# Designing a Binder Against a Rhodanese Domain: A Worked Example

The target is a rhodanese domain-containing protein from Hyphomonadaceae. The binder is a 73-residue minibinder, changed a few residues at a time. Structures and binding outcomes alike are computational predictions from modeled target-binder complexes, not measurements.

Target sequence: MGLFDKLFGGSSRPAIPQIDPADANDRVRKKQLILVDVRTESEWESGIPKGAHTVTLGDPRMVDTIYGFMKEDASAPVAVICRSGMRSGRAAKLLAGAGFTDVSNVRGGMMAWTAANLPVKQYRK

Starting design: SEEEREEYKRRFEEFARRILEEYGLELKIEFGFDPRSLERRYKIVKGLLKKANVPEEVLEELKRFFEEIMRSQ

In the starting model, a binder loop and the helix after it (helix 2) face the target. Loop residue E30 pairs backbone to backbone with target G97. Along helix 2, R36 forms a salt bridge with target D64 but sits near the like-charged R61. R40 rests on V63, K43 on Y67, and I44 on Y67, A98, G99 and F100. Further along, L48 covers A74, S75 and T101, while K51 forms a salt bridge with D73 and a hydrogen bond to S75.

Each variant is compared with the current lead, the best design so far.

## 1. Positions 29, 30 and 43

What happens with I29S + E30N + K43Y? I29 lies lightly against target G97, A98 and G99, E30 pairs with G97, and K43 covers Y67.

Result: The variant ranks worse, so the starting design remains the current lead. The model gives no trustworthy placement, so new contacts cannot be read. Serine's loss of nonpolar surface may contribute.

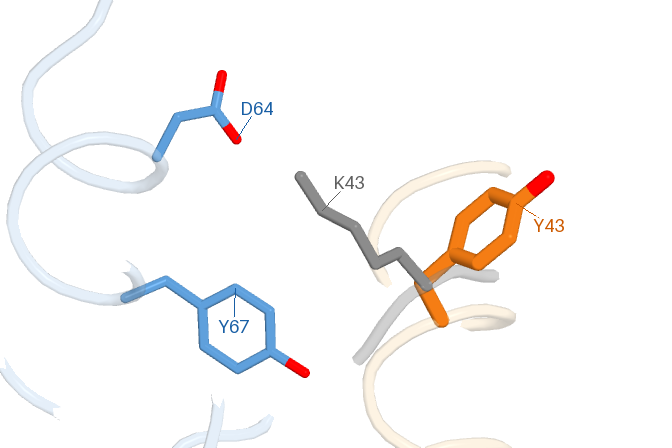
Close-up of K43Y laid onto the earlier design's pose, with the old side chain gray, the new one orange, and target D64 and Y67 blue. Each close-up shows one of several predicted models, with close polar atoms joined by dashes; the text goes by what most predictions agree on, which may be fewer bonds.

## 2. Positions 28, 43 and 44

Can the helix take I44P beside K28R + K43R? K28 grazes target A96 and G99, K43 covers Y67, and I44 reaches Y67, A98, G99 and F100.

Result: A predicted loss; the lead is unchanged. The complex is not modeled confidently. Proline commonly disrupts helices, a plausible cause here.

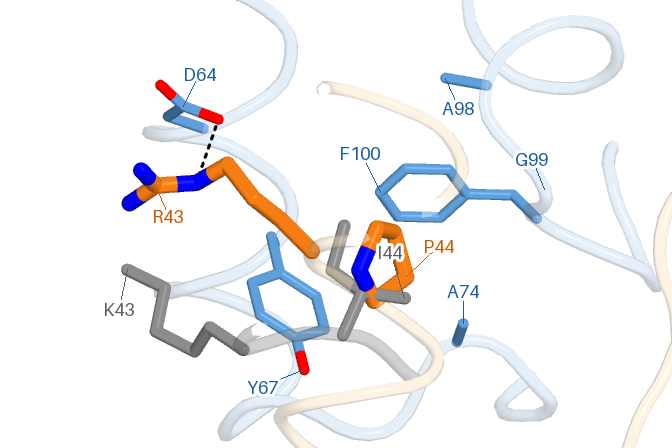
Close-up of K43R + I44P with target D64, Y67, A74, A98, G99 and F100.

## 3. Positions 40, 48 and 51

How does helix 2 respond to R40D + L48M + K51R? R40 lies on target V63, L48 on A74, S75 and T101, and K51 bonds with D73 and S75.

Result: The combination is computed to be unfavorable, and the lead stands. No reliable contacts emerge. Placing a charged aspartate near nonpolar V63 may hurt, but the three effects cannot be separated.

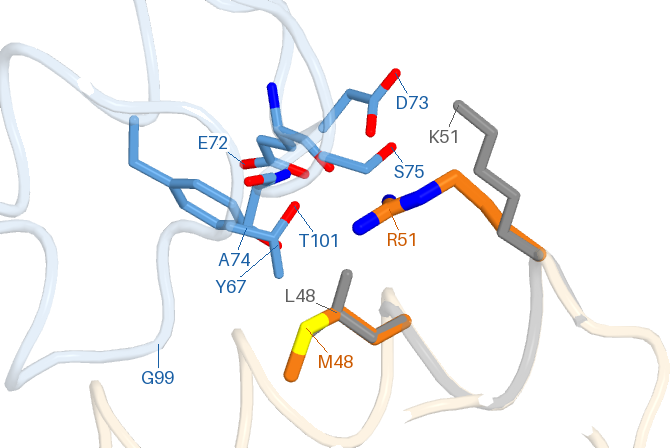
Close-up of L48M + K51R laid onto the earlier design's pose, with target Y67, E72, D73, A74, S75, G99 and T101.

## 4. Positions 30, 40 and 41

What if two charged residues become nonpolar, as in E30V + R40M + R41K? E30 pairs with target G97, R40 covers V63, and R41 only grazes G97.

Result: A large predicted gain; all three mutations carry forward in the new current lead. V30 keeps the backbone pairing, M40 now covers V63, D64 and Y67, and K41 rests on A98. Methionine's nonpolar side chain probably suits V63 and Y67, though the gain belongs to the set.

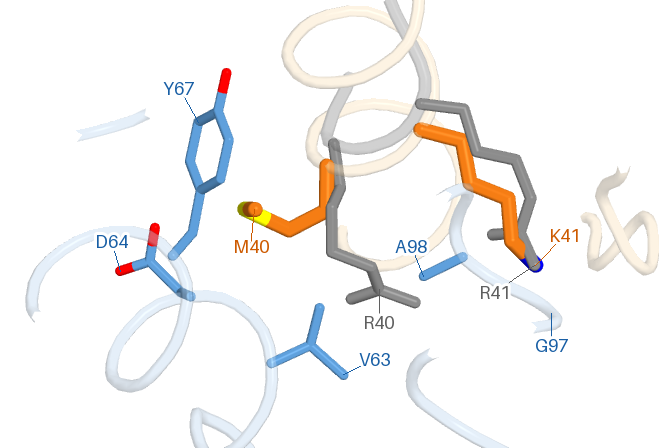
Close-up of R40M + R41K with target V63, D64, Y67, G97 and A98.

## 5. Positions 29, 43 and 48

Does reshaping nonpolar residues help in I29L + K43A + L48F? I29 touches target G97, A98 and G99 lightly, K43 lies on Y67, and L48 covers A74, S75 and T101.

Result: The variant ranks far worse and is set aside. Its pose is too uncertain to show contacts. Alanine offers much less side chain to cover Y67, one possible reason.

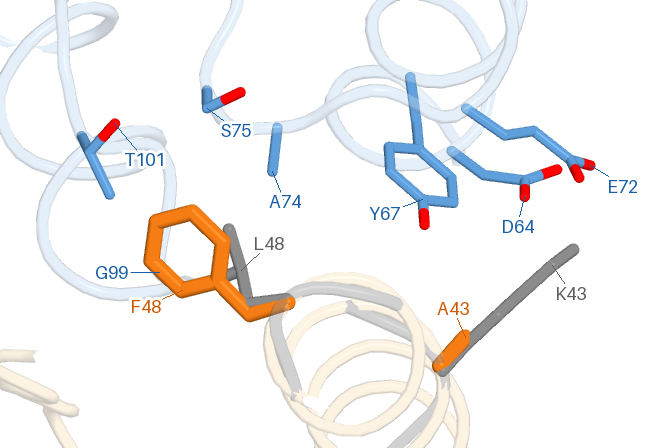
Close-up of K43A + L48F laid onto the earlier design's pose, with target D64, Y67, E72, A74, S75, G99 and T101.

## 6. Positions 13, 30 and 48

Is there room for an aromatic loop residue in E13Y + V30Y + L48M? E13, on helix 1, has no steady target contact; V30 pairs with and covers target G97; L48 covers A74, S75 and T101.

Result: This is predicted to destabilize the complex strongly, leaving the lead in place. No dependable interface is modeled. Tyrosine's bulk at position 30 may be awkward.

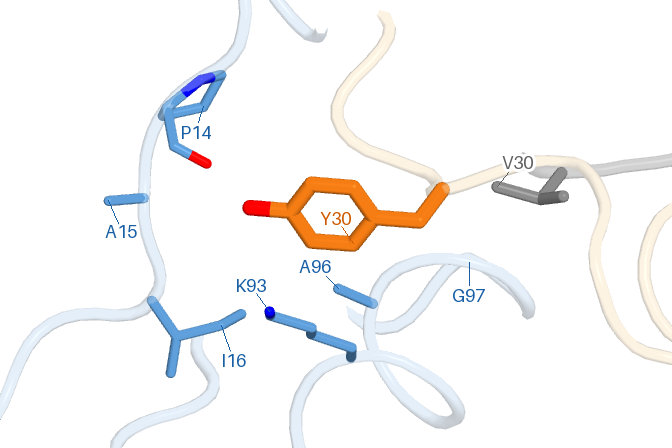
Close-up of V30Y laid onto the earlier design's pose, with target P14, A15, I16, K93, A96 and G97.

## 7. Positions 13, 36 and 48

Do conservative swaps fare better in E13H + R36K + L48I? E13 makes no steady contact, R36 sits near like-charged target R61, and L48 covers A74, S75 and T101.

Result: A large predicted loss, so nothing carries forward. The binder's position is unresolved. K36 retains the positive charge near R61, but that alone does not explain so large a drop.

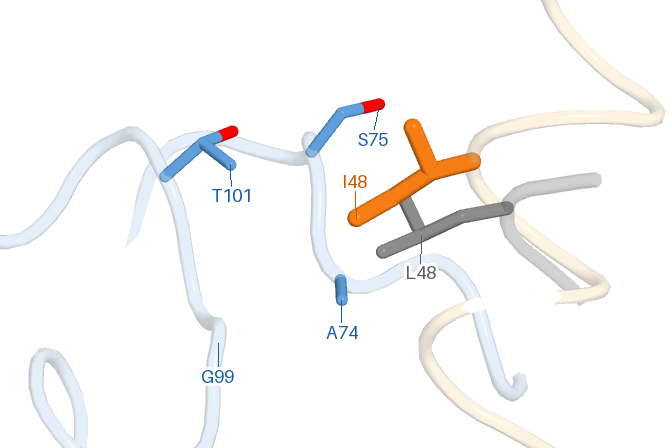
Close-up of L48I with target A74, S75, G99 and T101.

## 8. Positions 30, 36 and 48

Would a larger nonpolar loop residue help in V30L + R36K + L48M? V30 holds target G97, R36 lies near R61, and L48 covers A74, S75 and T101.

Result: Binding is predicted to weaken greatly, and the lead is retained. Contacts cannot be assigned with confidence. Leucine's extra size at position 30 is a possible factor.

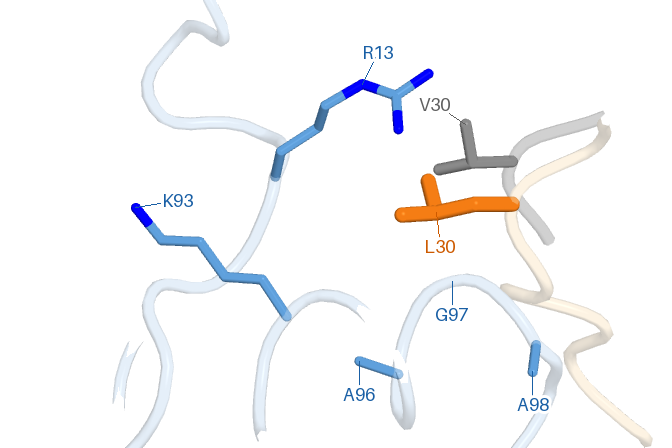
Close-up of V30L laid onto the earlier design's pose, with target R13, K93, A96, G97 and A98.

## 9. Positions 29, 43 and 51

Can nonpolar K43L work alongside I29V + K51R? I29 brushes target G97, A98 and G99, K43 covers Y67, and K51 bonds with D73 and S75.

Result: The trio is computed to be highly unfavorable; the lead holds. The model settles on no clear pose. K51R preserves charge, so charge loss there cannot be the reason; the cause remains open.

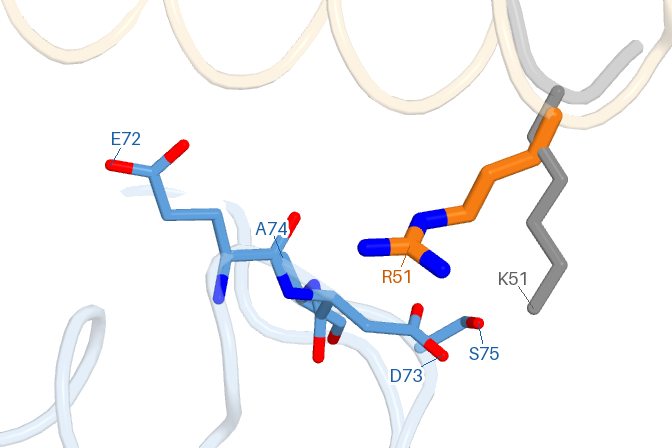
Close-up of K51R laid onto the earlier design's pose, with target E72, D73, A74 and S75.

## 10. Positions 41, 43 and 44

What do two tryptophans do in K41M + K43W + I44W? K41 rests on target A98, K43 on Y67, and I44 on Y67, A98, G99 and F100.

Result: The variant ranks far worse and is dropped. No credible set of contacts replaces the old one. Two large aromatic side chains may simply be too bulky here.

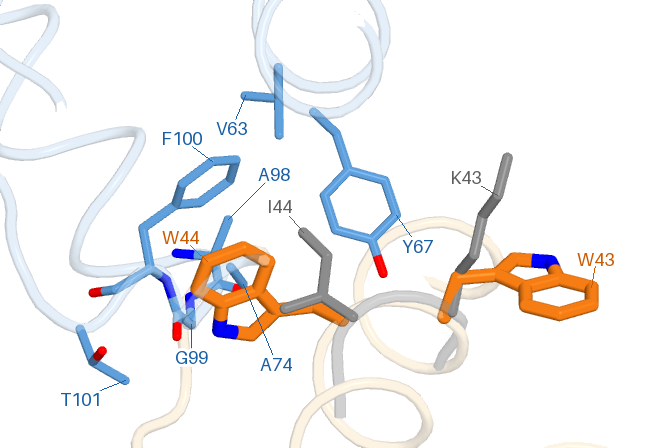
Close-up of K43W + I44W laid onto the earlier design's pose, with target V63, Y67, A74, A98, G99, F100 and T101.

## 11. Positions 13, 36 and 41

Does an aromatic residue suit position 36 in E13R + R36Y + K41Q? E13 has no steady contact, R36 sits near target R61, and K41 rests on A98.

Result: A predicted gain; all three mutations join the current lead. Y36 covers R61 and D64, while R13 and Q41 make no steady contact. Replacing a like charge with an aromatic ring plausibly helps, though the trio was tested together.

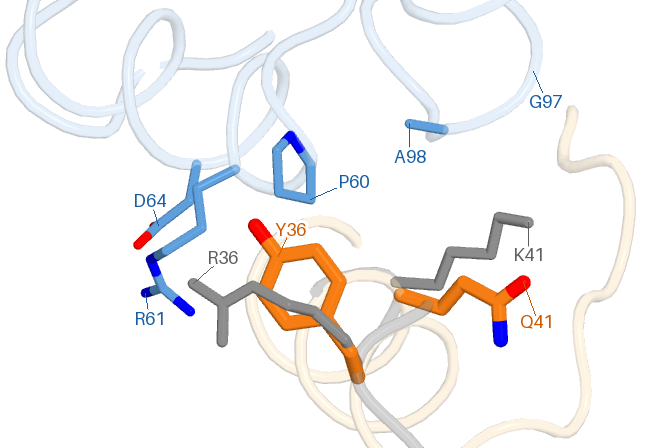
Close-up of R36Y + K41Q with target P60, R61, D64, G97 and A98.

## 12. Positions 29, 44 and 48

Can nonpolar surface be redistributed through I29F + I44V + L48F? I29 grazes target G97, A98 and G99; I44 covers Y67, A98, G99 and F100; L48 covers A74, S75 and T101.

Result: The variant ranks worse, so the lead stays. F29 gains A98 and F48 keeps its neighbors, but V44 retains only Y67 and G99. Y36 also bonds to the backbone of V63, while E39 nears like-charged D64. Valine's smaller side chain may explain the lost coverage.

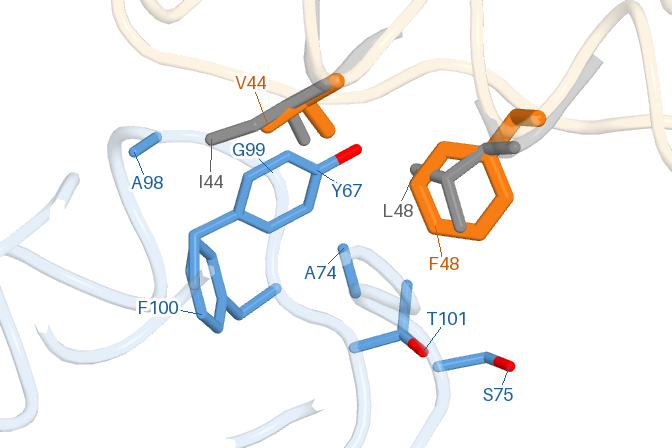
Close-up of I44V + L48F with target Y67, A74, S75, A98, G99, F100 and T101.

## 13. Positions 44, 47 and 48

How does the middle of helix 2 take I44P + G47N + L48Y? I44 covers target Y67, A98, G99 and F100, G47 grazes Y67, and L48 covers A74, S75 and T101.

Result: A large predicted loss; none of these mutations is kept. The interface cannot be modeled reliably. Proline within a helix is again a likely contributor.

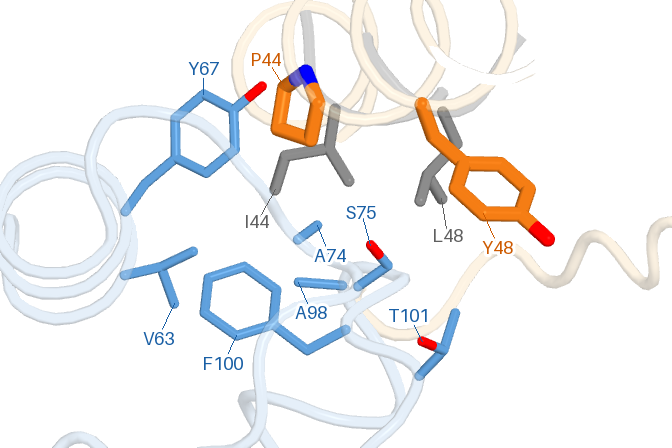
Close-up of I44P + L48Y laid onto the earlier design's pose, with target V63, Y67, A74, S75, A98, F100 and T101.

## 14. Positions 20, 28 and 30

What do acidic loop residues do in L20K + K28D + V30D? L20 makes no steady contact, K28 brushes target P14, A96, G97 and G99, and V30 pairs with G97.

Result: The set is predicted to strengthen binding and becomes the current lead. D28 and D30 both form salt bridges with R13. D28 also hydrogen-bonds to R13 through its own backbone, and D30 keeps the G97 pairing. Opposite charges offer a natural explanation; K20 still touches nothing steadily.

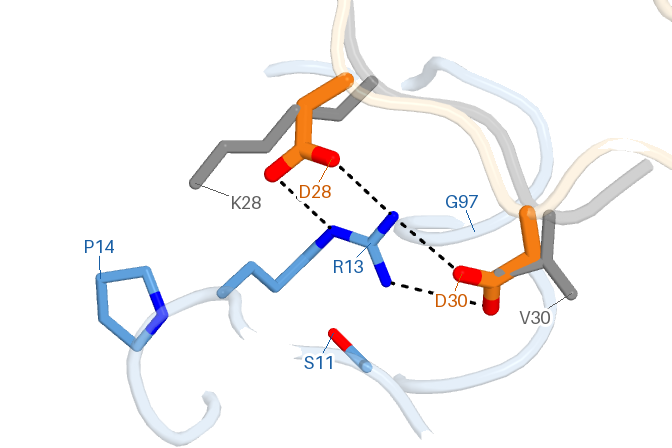
Close-up of K28D + V30D with target S11, R13, P14 and G97.

## 15. Positions 13, 35 and 36

What if position 36 returns to arginine in R13E + P35E + Y36R? The binder's R13 and P35 have no steady contacts. Y36 covers target R61 and D64 and bonds to the backbone of D64.

Result: The change is computed to be unfavorable, and the lead is kept. R36 again sits near like-charged R61, and M40 loses V63. Charge repulsion is a reasonable inference.

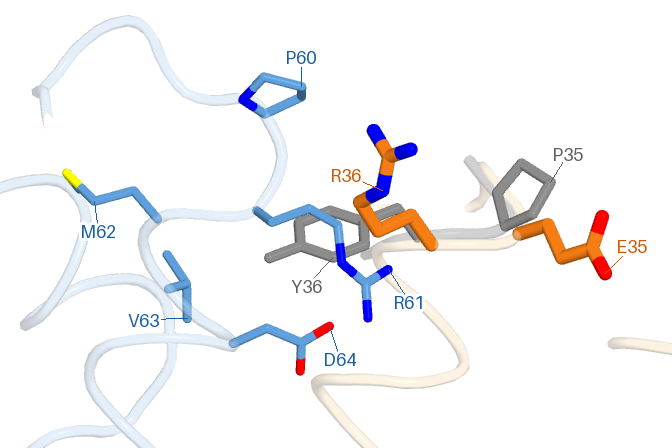
Close-up of P35E + Y36R with target P60, R61, M62, V63 and D64.

## 16. Positions 13, 36 and 41

Does that arginine behave differently in R13E + Y36R + Q41A? Binder R13 and Q41 lack steady contacts; Y36 holds target R61 and D64.

Result: The variant ranks far worse and goes no further. R36 lies against R61 despite their like charges. I29 gains A98 and G99, but D30 no longer covers G97, M40 loses V63, and K43 loses its salt bridge with D64. Repulsion at R61 may contribute to these losses.

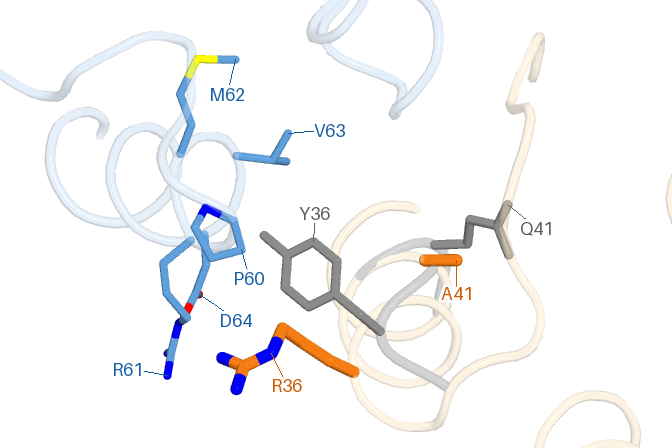
Close-up of Y36R + Q41A with target P60, R61, M62, V63 and D64.

## 17. Positions 40, 44 and 48

How specific are the nonpolar positions to M40Y + I44L + L48S? M40 covers target V63, D64 and Y67; I44 covers Y67, A98, G99 and F100; L48 covers A74, S75 and T101.

Result: A large predicted loss, with no change of lead. The new arrangement is not confidently resolved. Small, polar serine probably gives up nonpolar coverage at position 48.

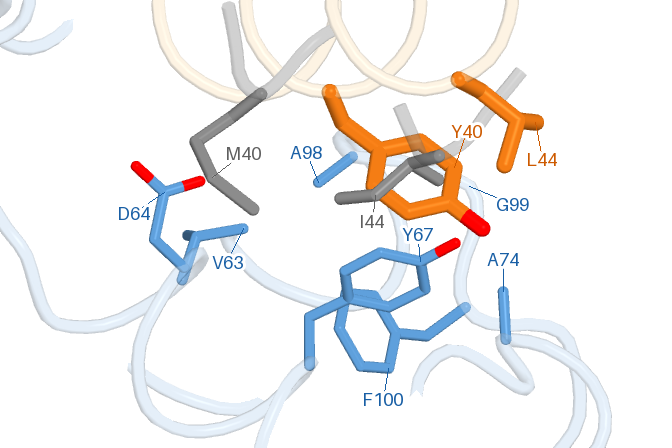
Close-up of M40Y + I44L with target V63, D64, Y67, A74, A98, G99 and F100.

## 18. Positions 28, 29 and 43

Are like-charged substitutes enough in D28E + I29Y + K43R? D28 bonds with target R13, and I29 grazes R13, G97, A98 and G99. K43 covers Y67, hydrogen-bonds to it through its backbone, and forms a salt bridge with D64.

Result: The complex is predicted to be strongly destabilized, so the lead stands. No firm contacts can be read. D28E and K43R both preserve charge, so charge alone does not account for the outcome.

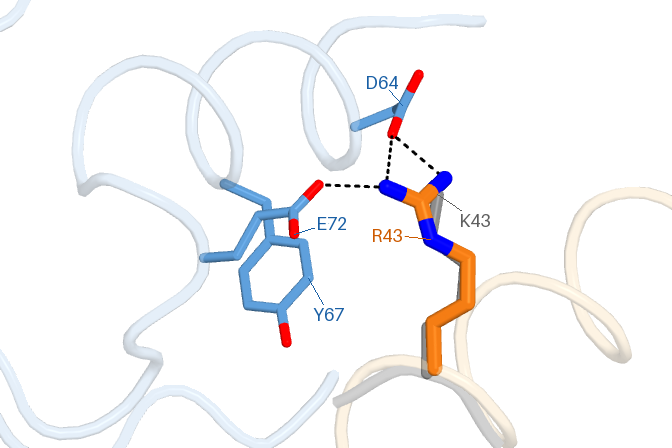
Close-up of K43R with target D64, Y67 and E72.

## What this target wants from a binder

The best design overall comes from variant 14. It carries E13R + L20K + K28D + E30D + R36Y + R40M + R41Q relative to the start, and is predicted to bind far better.

Final design: SEEEREEYKRRFREFARRIKEEYGLELDIDFGFDPYSLEMQYKIVKGLLKKANVPEEVLEELKRFFEEIMRSQ

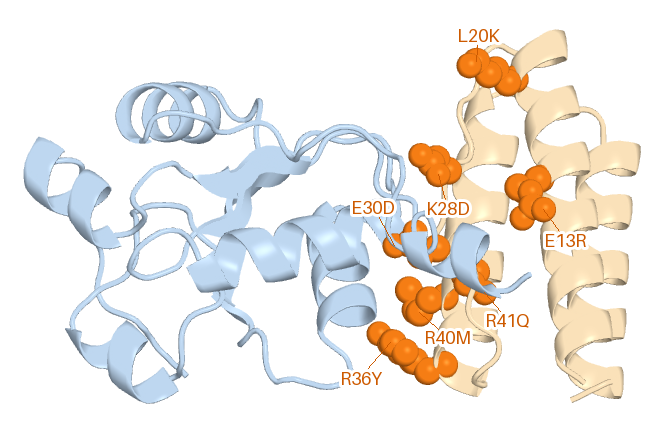
The whole final complex, with the target pale blue, the binder pale orange, and side chains that differ from the start shown as orange spheres.

The predictions favor a loop that pairs with target G97 and places aspartates at 28 and 30 near R13. At position 30, tyrosine and leucine appear only in losing sets, so bulk there is a risk.

On helix 2, they favor tyrosine at 36, beside R61 and D64, over arginine or lysine, and methionine at 40, over V63 and Y67. Keep K43 near D64 and Y67, I44 over Y67, A98, G99 and F100, L48 against A74, S75 and T101, and K51 by D73 and S75. Every replacement tried at these last four positions belongs to a losing set, even those that preserve charge or nonpolar character.

Avoid proline at 44 and positive charge at 36. Because mutations were always tested together, these are preferences to test individually, not proven rules. Positions 13 and 20 show no steady target contacts, so their contribution remains unexplained.